A two-helix minibinder against a Shewanella protein disulfide oxidoreductase

The starting design was a 78-residue minibinder that laid two helices against a protein disulfide oxidoreductase from Shewanella.

Target sequence: MVFSAGLDMWRGRDIPEDTLPGISGITLSGESVDIAALSSDQAVLVYFWGSWCPVCNLVSPAVDILATRYPVVTVAMNSGSDDKMVRYLKHKGYEFEVLNDSSNSIAKAWSVQLTPTIMVFKDGELKHYTTGFTSLPGMWWRMLFA

Starting design: QIIIIQIIIKIAFIKEVIKMAEEMAEKFERRRRRRRREGDEEEEEEEEEEDRMAIILFFAESPEDFEAFSIAFLRRLR

The two are predicted to dock like this:
């Protein structure tokens, strides 16, 4: 049995609210994104993952479906060059936006230690934080009520 | 009481979850057809097992998530 709400509060306590880093950059598709700006009118899901991550093979398909309905930006950690990631996304059939964080600078700024990690932002604020497996319905309700 | 409203909310949630699950299964099938055309039988078998696990875990939603959804939705009605 999974205790989602309790884990969210415990896992999120390591992220200081006063000095929240930004998440921004140019995705592999060439789109310029800034999570604070993007989340001003609607919830945005940010998904930290890597091509080396077995659990991410179970979560990424669900993220891909959510991206057809809601703003989703993903952060690929330690997954190689941009060219390698583009080929990987085509091979897996993933269409979500990817910030290729090959140096892990974004992940380190947010103290992301485990993948998969899901963050939901609204109005520039981190509303939900989960790490490990999160189901599609679990991610979806967090988006709806951020 | 608000039992009828809670039931309606749960039905709407479940209907959309099923729709998302159907879309996910369709994408899995398209990927498997591509593997067959490319002749990559070993990867097709590995992906089929992953797809099966993802579908099973899709329905492993905890009661706490359904309760949180209901509470959040009712608060927005106020």
């Amino acid at each position: 049995m999974v205790f989602s709400a309790g884990l969210d509060m415990w896992r999120g306590r390591d992220i200081p609210e006063d000095t929240l880093p930004g998440i921004s950059g140019i995705t592999l598709s060439g789109e310029s994104v800034d999570i604070a700006a993007l989340s001003s009118d609607q919830a945005v899901l940010v998904y930290f993952w890597g091509s080396w991550c077995p659990v991410c093979n179970l979560v990424s398909p669900a993220v891909d479906i959510l991206a057809t309905r809601y703003p989703v930006v993903t952060v690929a950690m330690n997954s190689g060059s941009d060219d390698k990631m583009v080929r990987y996304l085509k091979h897996k059939g993933y269409e979500f936006e990817v910030l290729n964080d090959s140096s892990n600078s974004i992940a380190k700024a947010w103290s992301v230690q485990l993948t998969p990690t899901i963050m939901v932002f609204k109005d520039g604020e981190l509303k939900h934080y989960t790490t490990g497996f999160t189901s599609l319905p679990g991610m979806w309700w967090r988006m709806l009520f951020a | 009481q608000i039992i009828i409203i809670q039931i309606i909310i749960k039905i709407a949630f479940i209907k959309e979850v099923i729709k998302m699950a159907e879309e996910m299964a369709e994408k899995f099938e398209r990927r498997r057809r591509r593997r067959r055309r490319e002749g990559d039988e070993e990867e097709e078998e590995e992906e089929e097992e992953e797809d099966r696990m993802a579908i099973i875990l899709f329905f492993a939603e905890s009661p706490e998530d359904f309760e949180a959804f209901s509470i959040a939705f009712l608060r927005r009605l106020r």

The first helix ran from the target's P137 and W140, past I65 and P61, to a polar edge at H91 and K92. The second returned along the target's L58, F133 and L136 to W141 and F145. All structures were computed, and the effect of each change was inferred from a prediction of the interface rather than measured.

The first candidate changed E to D at position 61 and S to T at position 62. The binder's E61 had met the target's S135, P137 and G138, while S62 had no steady contact. The pair was predicted to be harmless but no help, and was not kept. The shorter D61 still hydrogen-bonded to the target's S135, which may have sufficed.

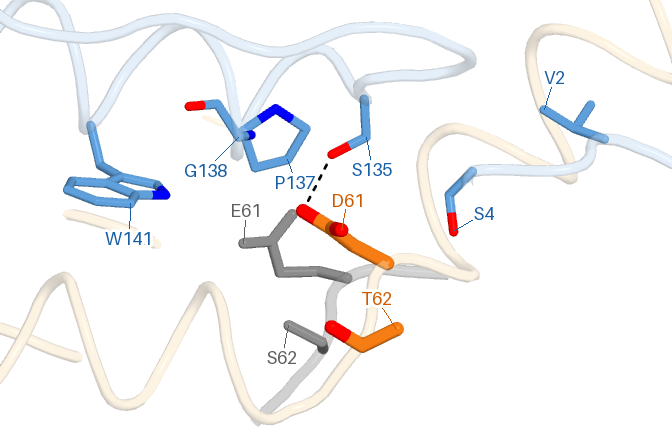
E to D at 61 and S to T at 62 near the target's S135, P137 and G138, with old side chains gray, new ones orange and target residues blue. The close-ups each come from a single predicted structure, whose polar contacts are dashed; only those that persist from model to model count as bonds in the text.

Next came K to Y at position 27 and F to E at position 58. The lysine had formed salt bridges with the target's D64 and E95, and the phenylalanine had rested on its L136. This candidate far outperformed the start in silico and became the working design. Y27 lay against the target's P61, D64 and I65 and hydrogen-bonded to D64, while E58 reached its F133 and bonded to the L136 backbone. Tyrosine plausibly suited a partly greasy, partly charged patch, though either change could have driven the gain.

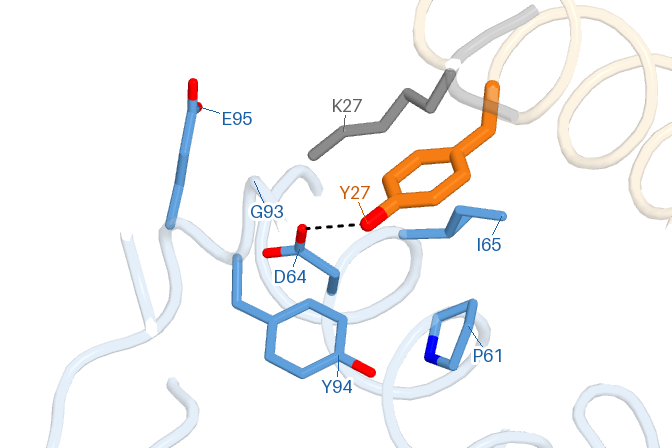
K to Y at 27, with the target's P61, D64, I65 and E95.

A change of A to G at position 68 removed a methyl group that had pressed on the target's W141. It ranked better and was kept. Glycine only grazed the tryptophan. Although glycine usually destabilizes helices, here it may have left room for the bulky ring.

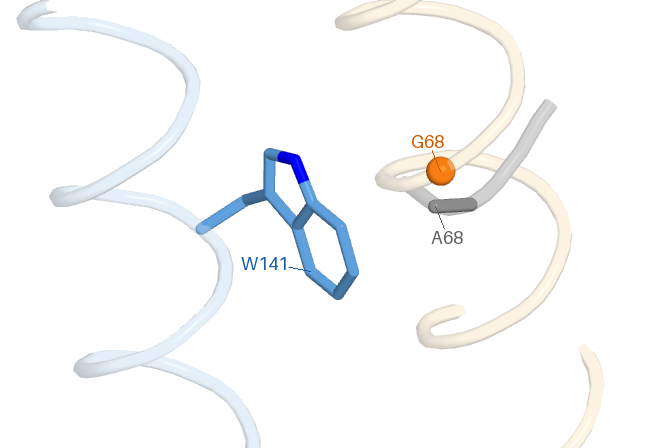
A to G at 68, beside the target's W141.

The following candidate combined E to F at position 58 with F to M at position 73. The glutamate had touched the target's L58, F133 and L136 backbone, and F73 had leaned on its F145. The pair was predicted to be helpful and was carried forward. The restored F58 covered the target's L136 and P137, and M73 stayed on F145. Both offered nonpolar surface to nonpolar partners, but their contributions could not be separated.

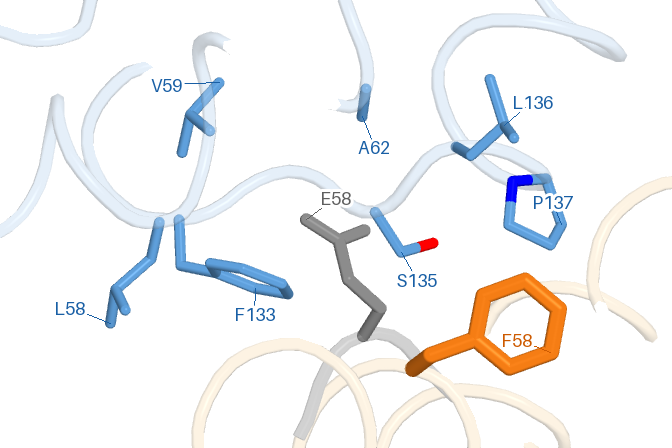
E to F at 58, among the target's L58, F133, L136 and P137.

Changing K to E at position 19 replaced a positive charge that sat near the target's R69. The ranking hardly moved, and the working design stood. E19 found no lasting partner, suggesting that charge mattered little here.

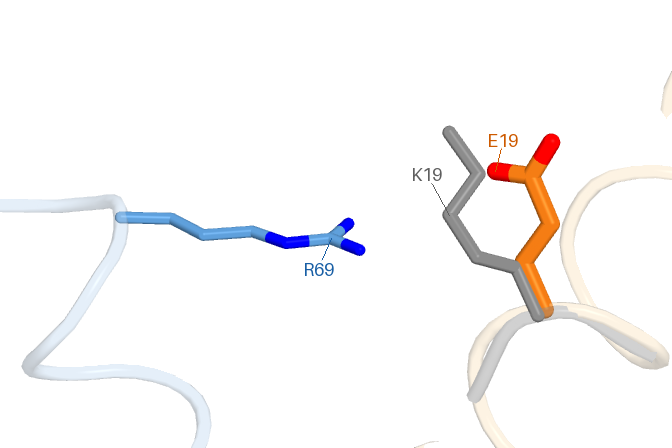
K to E at 19, near the target's R69.

Another candidate paired R to E at position 37, which had no steady contact, with F to E at position 58, which had covered the target's L136 and P137. It underperformed in silico and was dropped. E37 stayed clear of the target, and E58 met its S135 and L136, bonding to the latter's backbone. The binder's E50 lost a hydrogen bond to the target's N57, but neither change could be singled out as the cause.

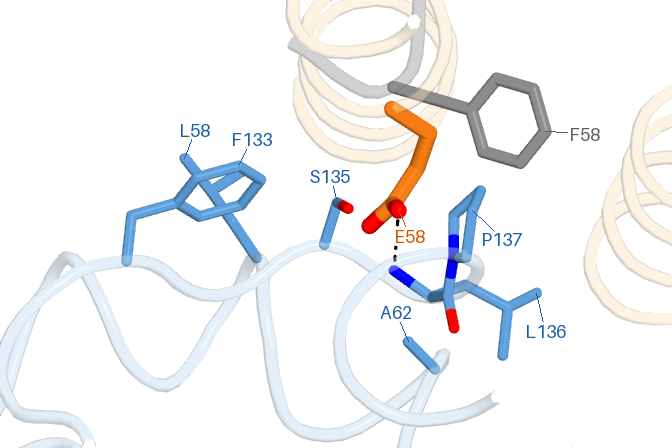
F to E at 58, with the target's S135, L136 and P137.

Then E to N at position 38 was tried with L to I at position 57. The glutamate had brushed the target's H91, and the leucine had sat on its F133. The candidate ranked worse and was set aside. N38 made no steady contact and I57 still met F133, but the binder's F58 lost the target's L136. Isoleucine, which branches close to the backbone, may have disturbed its neighbor.

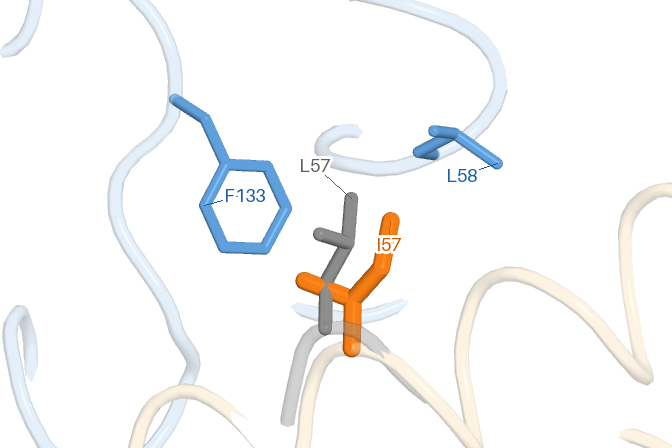
L to I at 57, beside the target's L58 and F133.

With G to A at position 68, a methyl group returned where glycine had scarcely touched the target's W141. This was predicted to be very harmful, so glycine stayed. A68 contacted W141 again, while the binder's F69 and A72 both lost it. One small contact apparently displaced two more useful ones, consistent with the earlier gain from glycine.

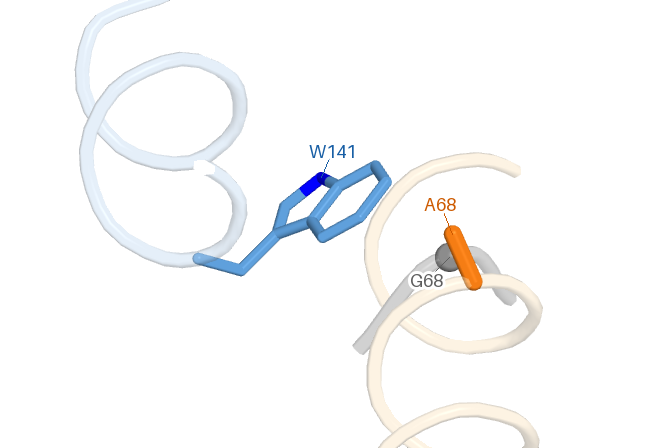
G to A at 68, next to the target's W141.

The change of F to M at position 28 replaced a ring lying on the target's P61. It ranked far worse and was rejected. Methionine still reached P61, so the contacts alone did not explain the drop. A flat aromatic face may fit proline better than a flexible chain does.

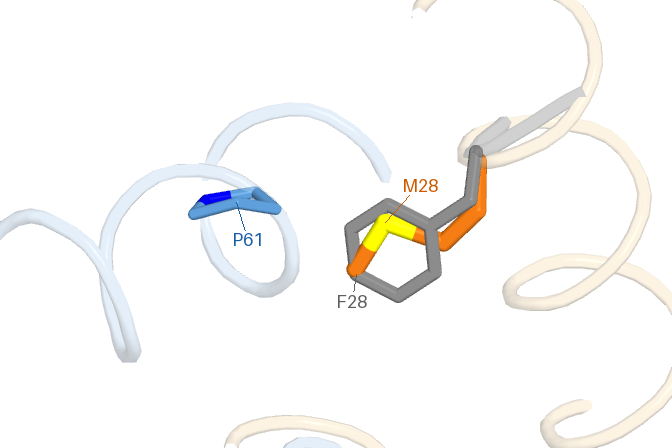
F to M at 28, against the target's P61.

At position 53, where methionine touched the target's L58, the change was M to I. It was predicted to be harmless, with no gain, and was not adopted. Isoleucine made the same contact, so either hydrophobic shape seemed adequate.

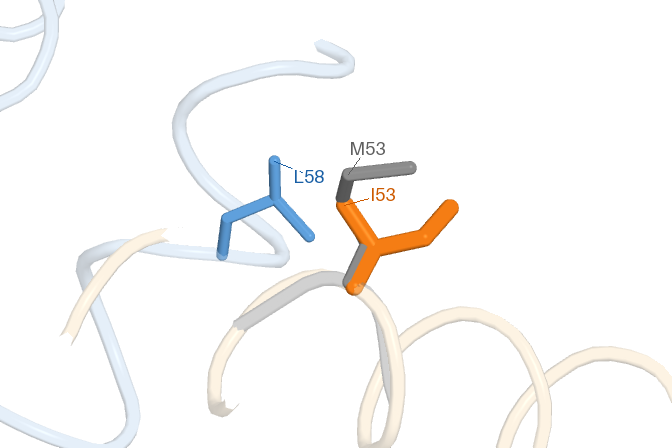
M to I at 53, beside the target's L58.

The next candidate carried F to K at position 28 and E to R at position 38, whose old residues had covered the target's P61 and grazed its H91, respectively. It underperformed badly in silico and was discarded. R38 gained a hydrogen bond to the H91 backbone, but K28 held no steady contact. Given the methionine result, losing the ring was the likelier cause.

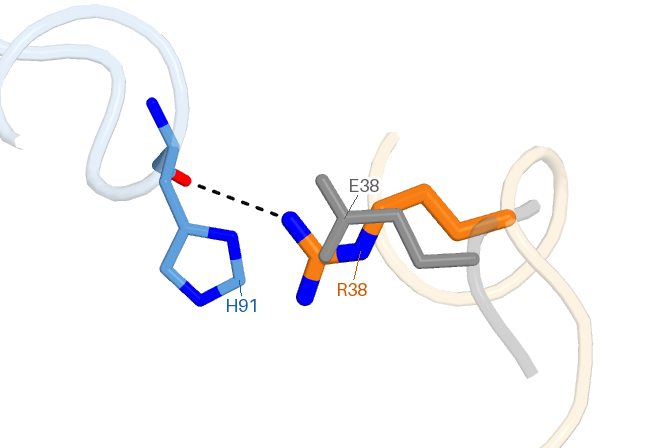
E to R at 38, near the target's H91.

A change of F to E at position 69 altered a residue nestled among the target's W140, W141 and F145. The candidate ranked far worse and was dropped. It could not be placed on the target with confidence, probably because a charged group suited this aromatic cluster poorly.

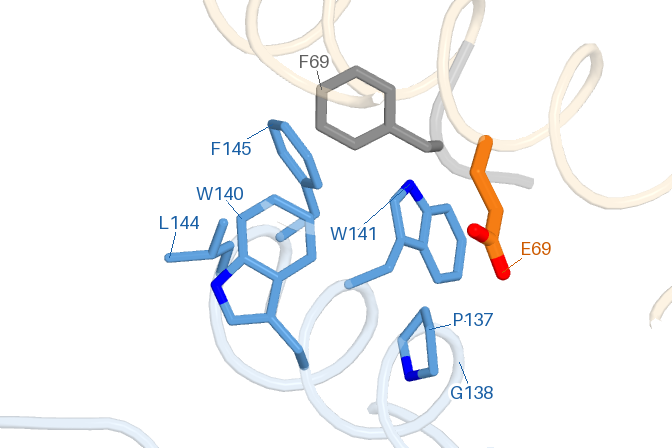
F to E at 69, with the target's W140, W141 and F145.

The same phenylalanine, with its three aromatic partners, was then changed F to V at position 69. This was predicted to be very harmful, and phenylalanine remained. Again no reliable binding arrangement emerged. Valine is nonpolar but small, so the site appeared to need size or aromatic character as well.

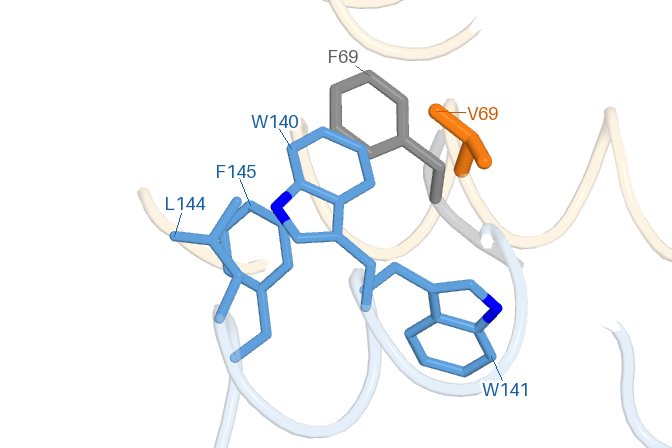
F to V at 69, among the target's W140, W141, L144 and F145.

Next, E to L at position 23 accompanied F to E at position 58. E23 had touched the target's I65 and formed a salt bridge with its R69, while F58 had lain on its L136 and P137. The candidate ranked level with the working design and did not replace it. L23 lay against the target's I65 and R69, and E58 met its F133, S135 and L136, with the backbone bond as before. The salt bridge seemed dispensable, unless gains and losses canceled.

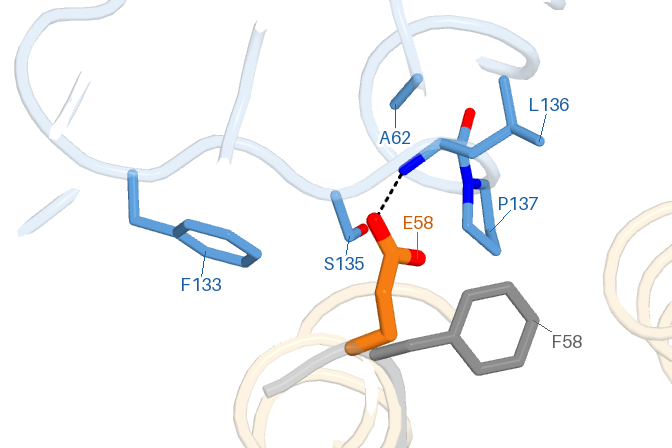
F to E at 58, near the target's F133, S135, L136 and P137.

A further candidate joined E to D at position 23 with E to W at position 61. The first glutamate had engaged the target's I65 and R69, the second its F133 and S135. The pair ranked far worse and was not kept. D23 retained the salt bridge but lost I65. W61 moved onto the target's P137, and the binder's D65 lost both that proline and a hydrogen bond to the target's S135. The large ring may have crowded this loop, although its effect was not isolated.

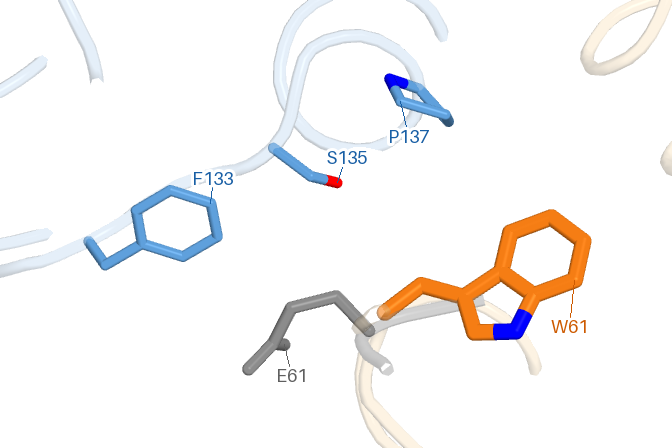
E to W at 61, with the target's F133, S135 and P137.

Then came M to Y at position 20 and L to M at position 57. M20 had fitted among the target's L136, P137 and W140, and L57 had rested on its F133. The candidate was rejected after greatly underperforming in silico. Its placement was too uncertain to assign contacts. A rigid tyrosine may not have fitted the methionine's space, but the change at 57 could also have contributed.

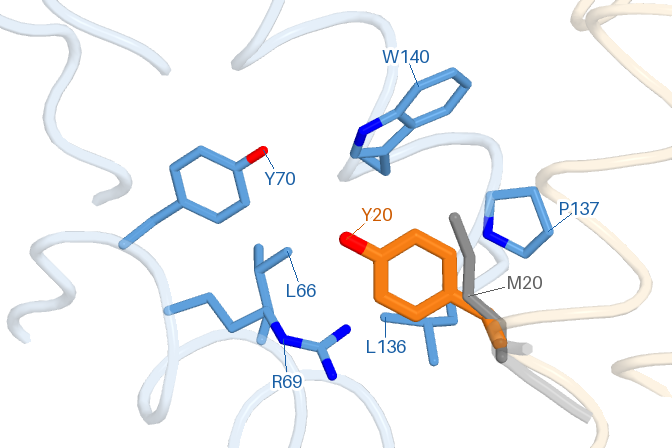
M to Y at 20, near the target's L136, P137 and W140.

Changing R to N at position 31 removed a positive charge close to the target's K92. The prediction was essentially unchanged, and arginine stayed. N31 only skimmed the target's K92 and G93, so any repulsion there had probably been weak.

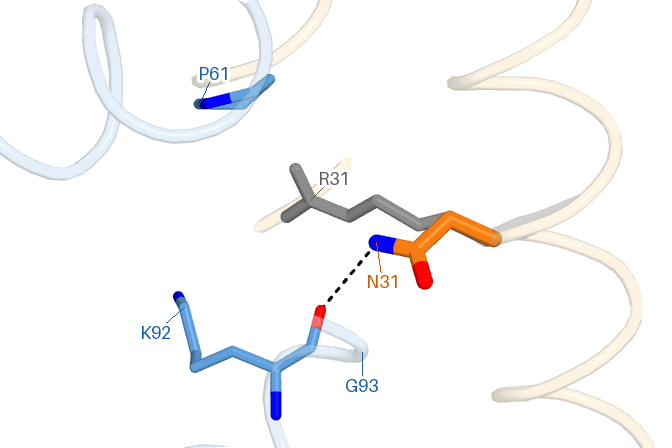
R to N at 31, near the target's K92 and G93.

Another candidate combined E to L at position 23, E to A at position 43, F to E at position 58 and R to A at position 76. On the target, E23 had engaged I65 and R69, E43 had hydrogen-bonded to H91, and F58 had covered L136 and P137. R76 had touched the target's F145 and bonded to the backbone there and at A146. The combination outperformed the working design in silico and replaced it. L23 kept the target's I65, A43 had no steady contact, E58 met its F133, S135 and L136 backbone, and A76 stayed on its F145. Since the changes at 23 and 58 had been neutral together, the gain likely involved one or both alanines, perhaps because they favor helices.

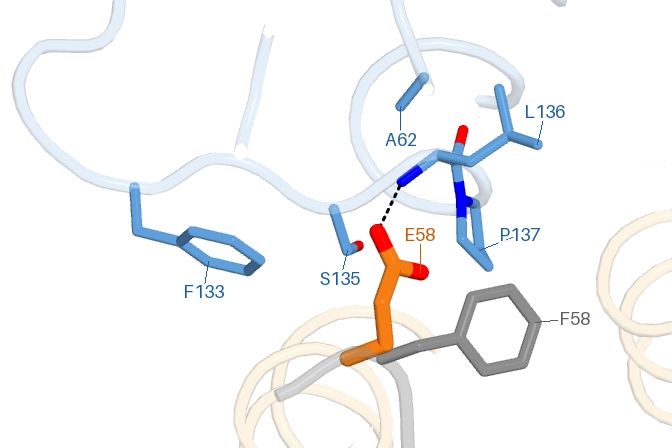
F to E at 58, beside the target's F133, S135 and L136.

The change of F to Y at position 13 added a hydroxyl to a ring that had only brushed the target's W140. It was predicted to be very harmful and was not kept. Y13 lay more fully on W140, but the binder's M24 lost the target's L136, E50 lost its L58, and E61 lost its F133. The added group may have shifted both helices.

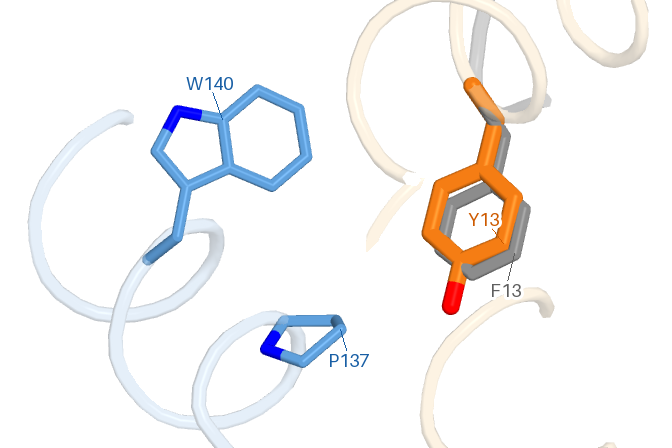
F to Y at 13, near the target's P137 and W140.

The best design overall was the candidate with alanines at 43 and 76. It ranked far better than the start and had a confidently predicted interface, differing by L23, Y27, A43, E58, G68, M73 and A76.

Final design: QIIIIQIIIKIAFIKEVIKMAELMAEYFERRRRRRRREGDEEAEEEEEEEDRMAIILEFAESPEDFEGFSIAMLRALR

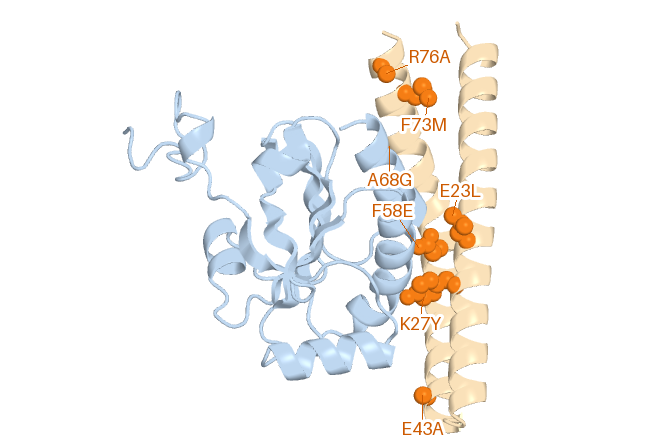
The final complex, with the target pale blue, the binder pale orange and side chains that differ from the start as orange spheres.

The predictions favored a largely nonpolar interface with phenylalanine at binder position 69, against the target's W140, W141 and F145, and at 28, against its P61. Glycine at 68 was preferred, apparently to make room for the target's W141. Less certainly, because they were changed only in combination, the binder's M20 suited the target's L136, P137 and W140, L57 suited its F133, and Y27 suited its P61, D64 and I65. Position 53 accepted methionine or isoleucine, and 58 took either a ring or a glutamate that bonded to the target's backbone.

Removing positive charge at binder positions 19 and 31 brought no predicted gain, and the salt bridge from 23 was not required. The predictions argued against replacing the rings at 28 and 69, adding even a methyl at 68 or a hydroxyl at 13, and probably placing bulky aromatics at 20 or 61.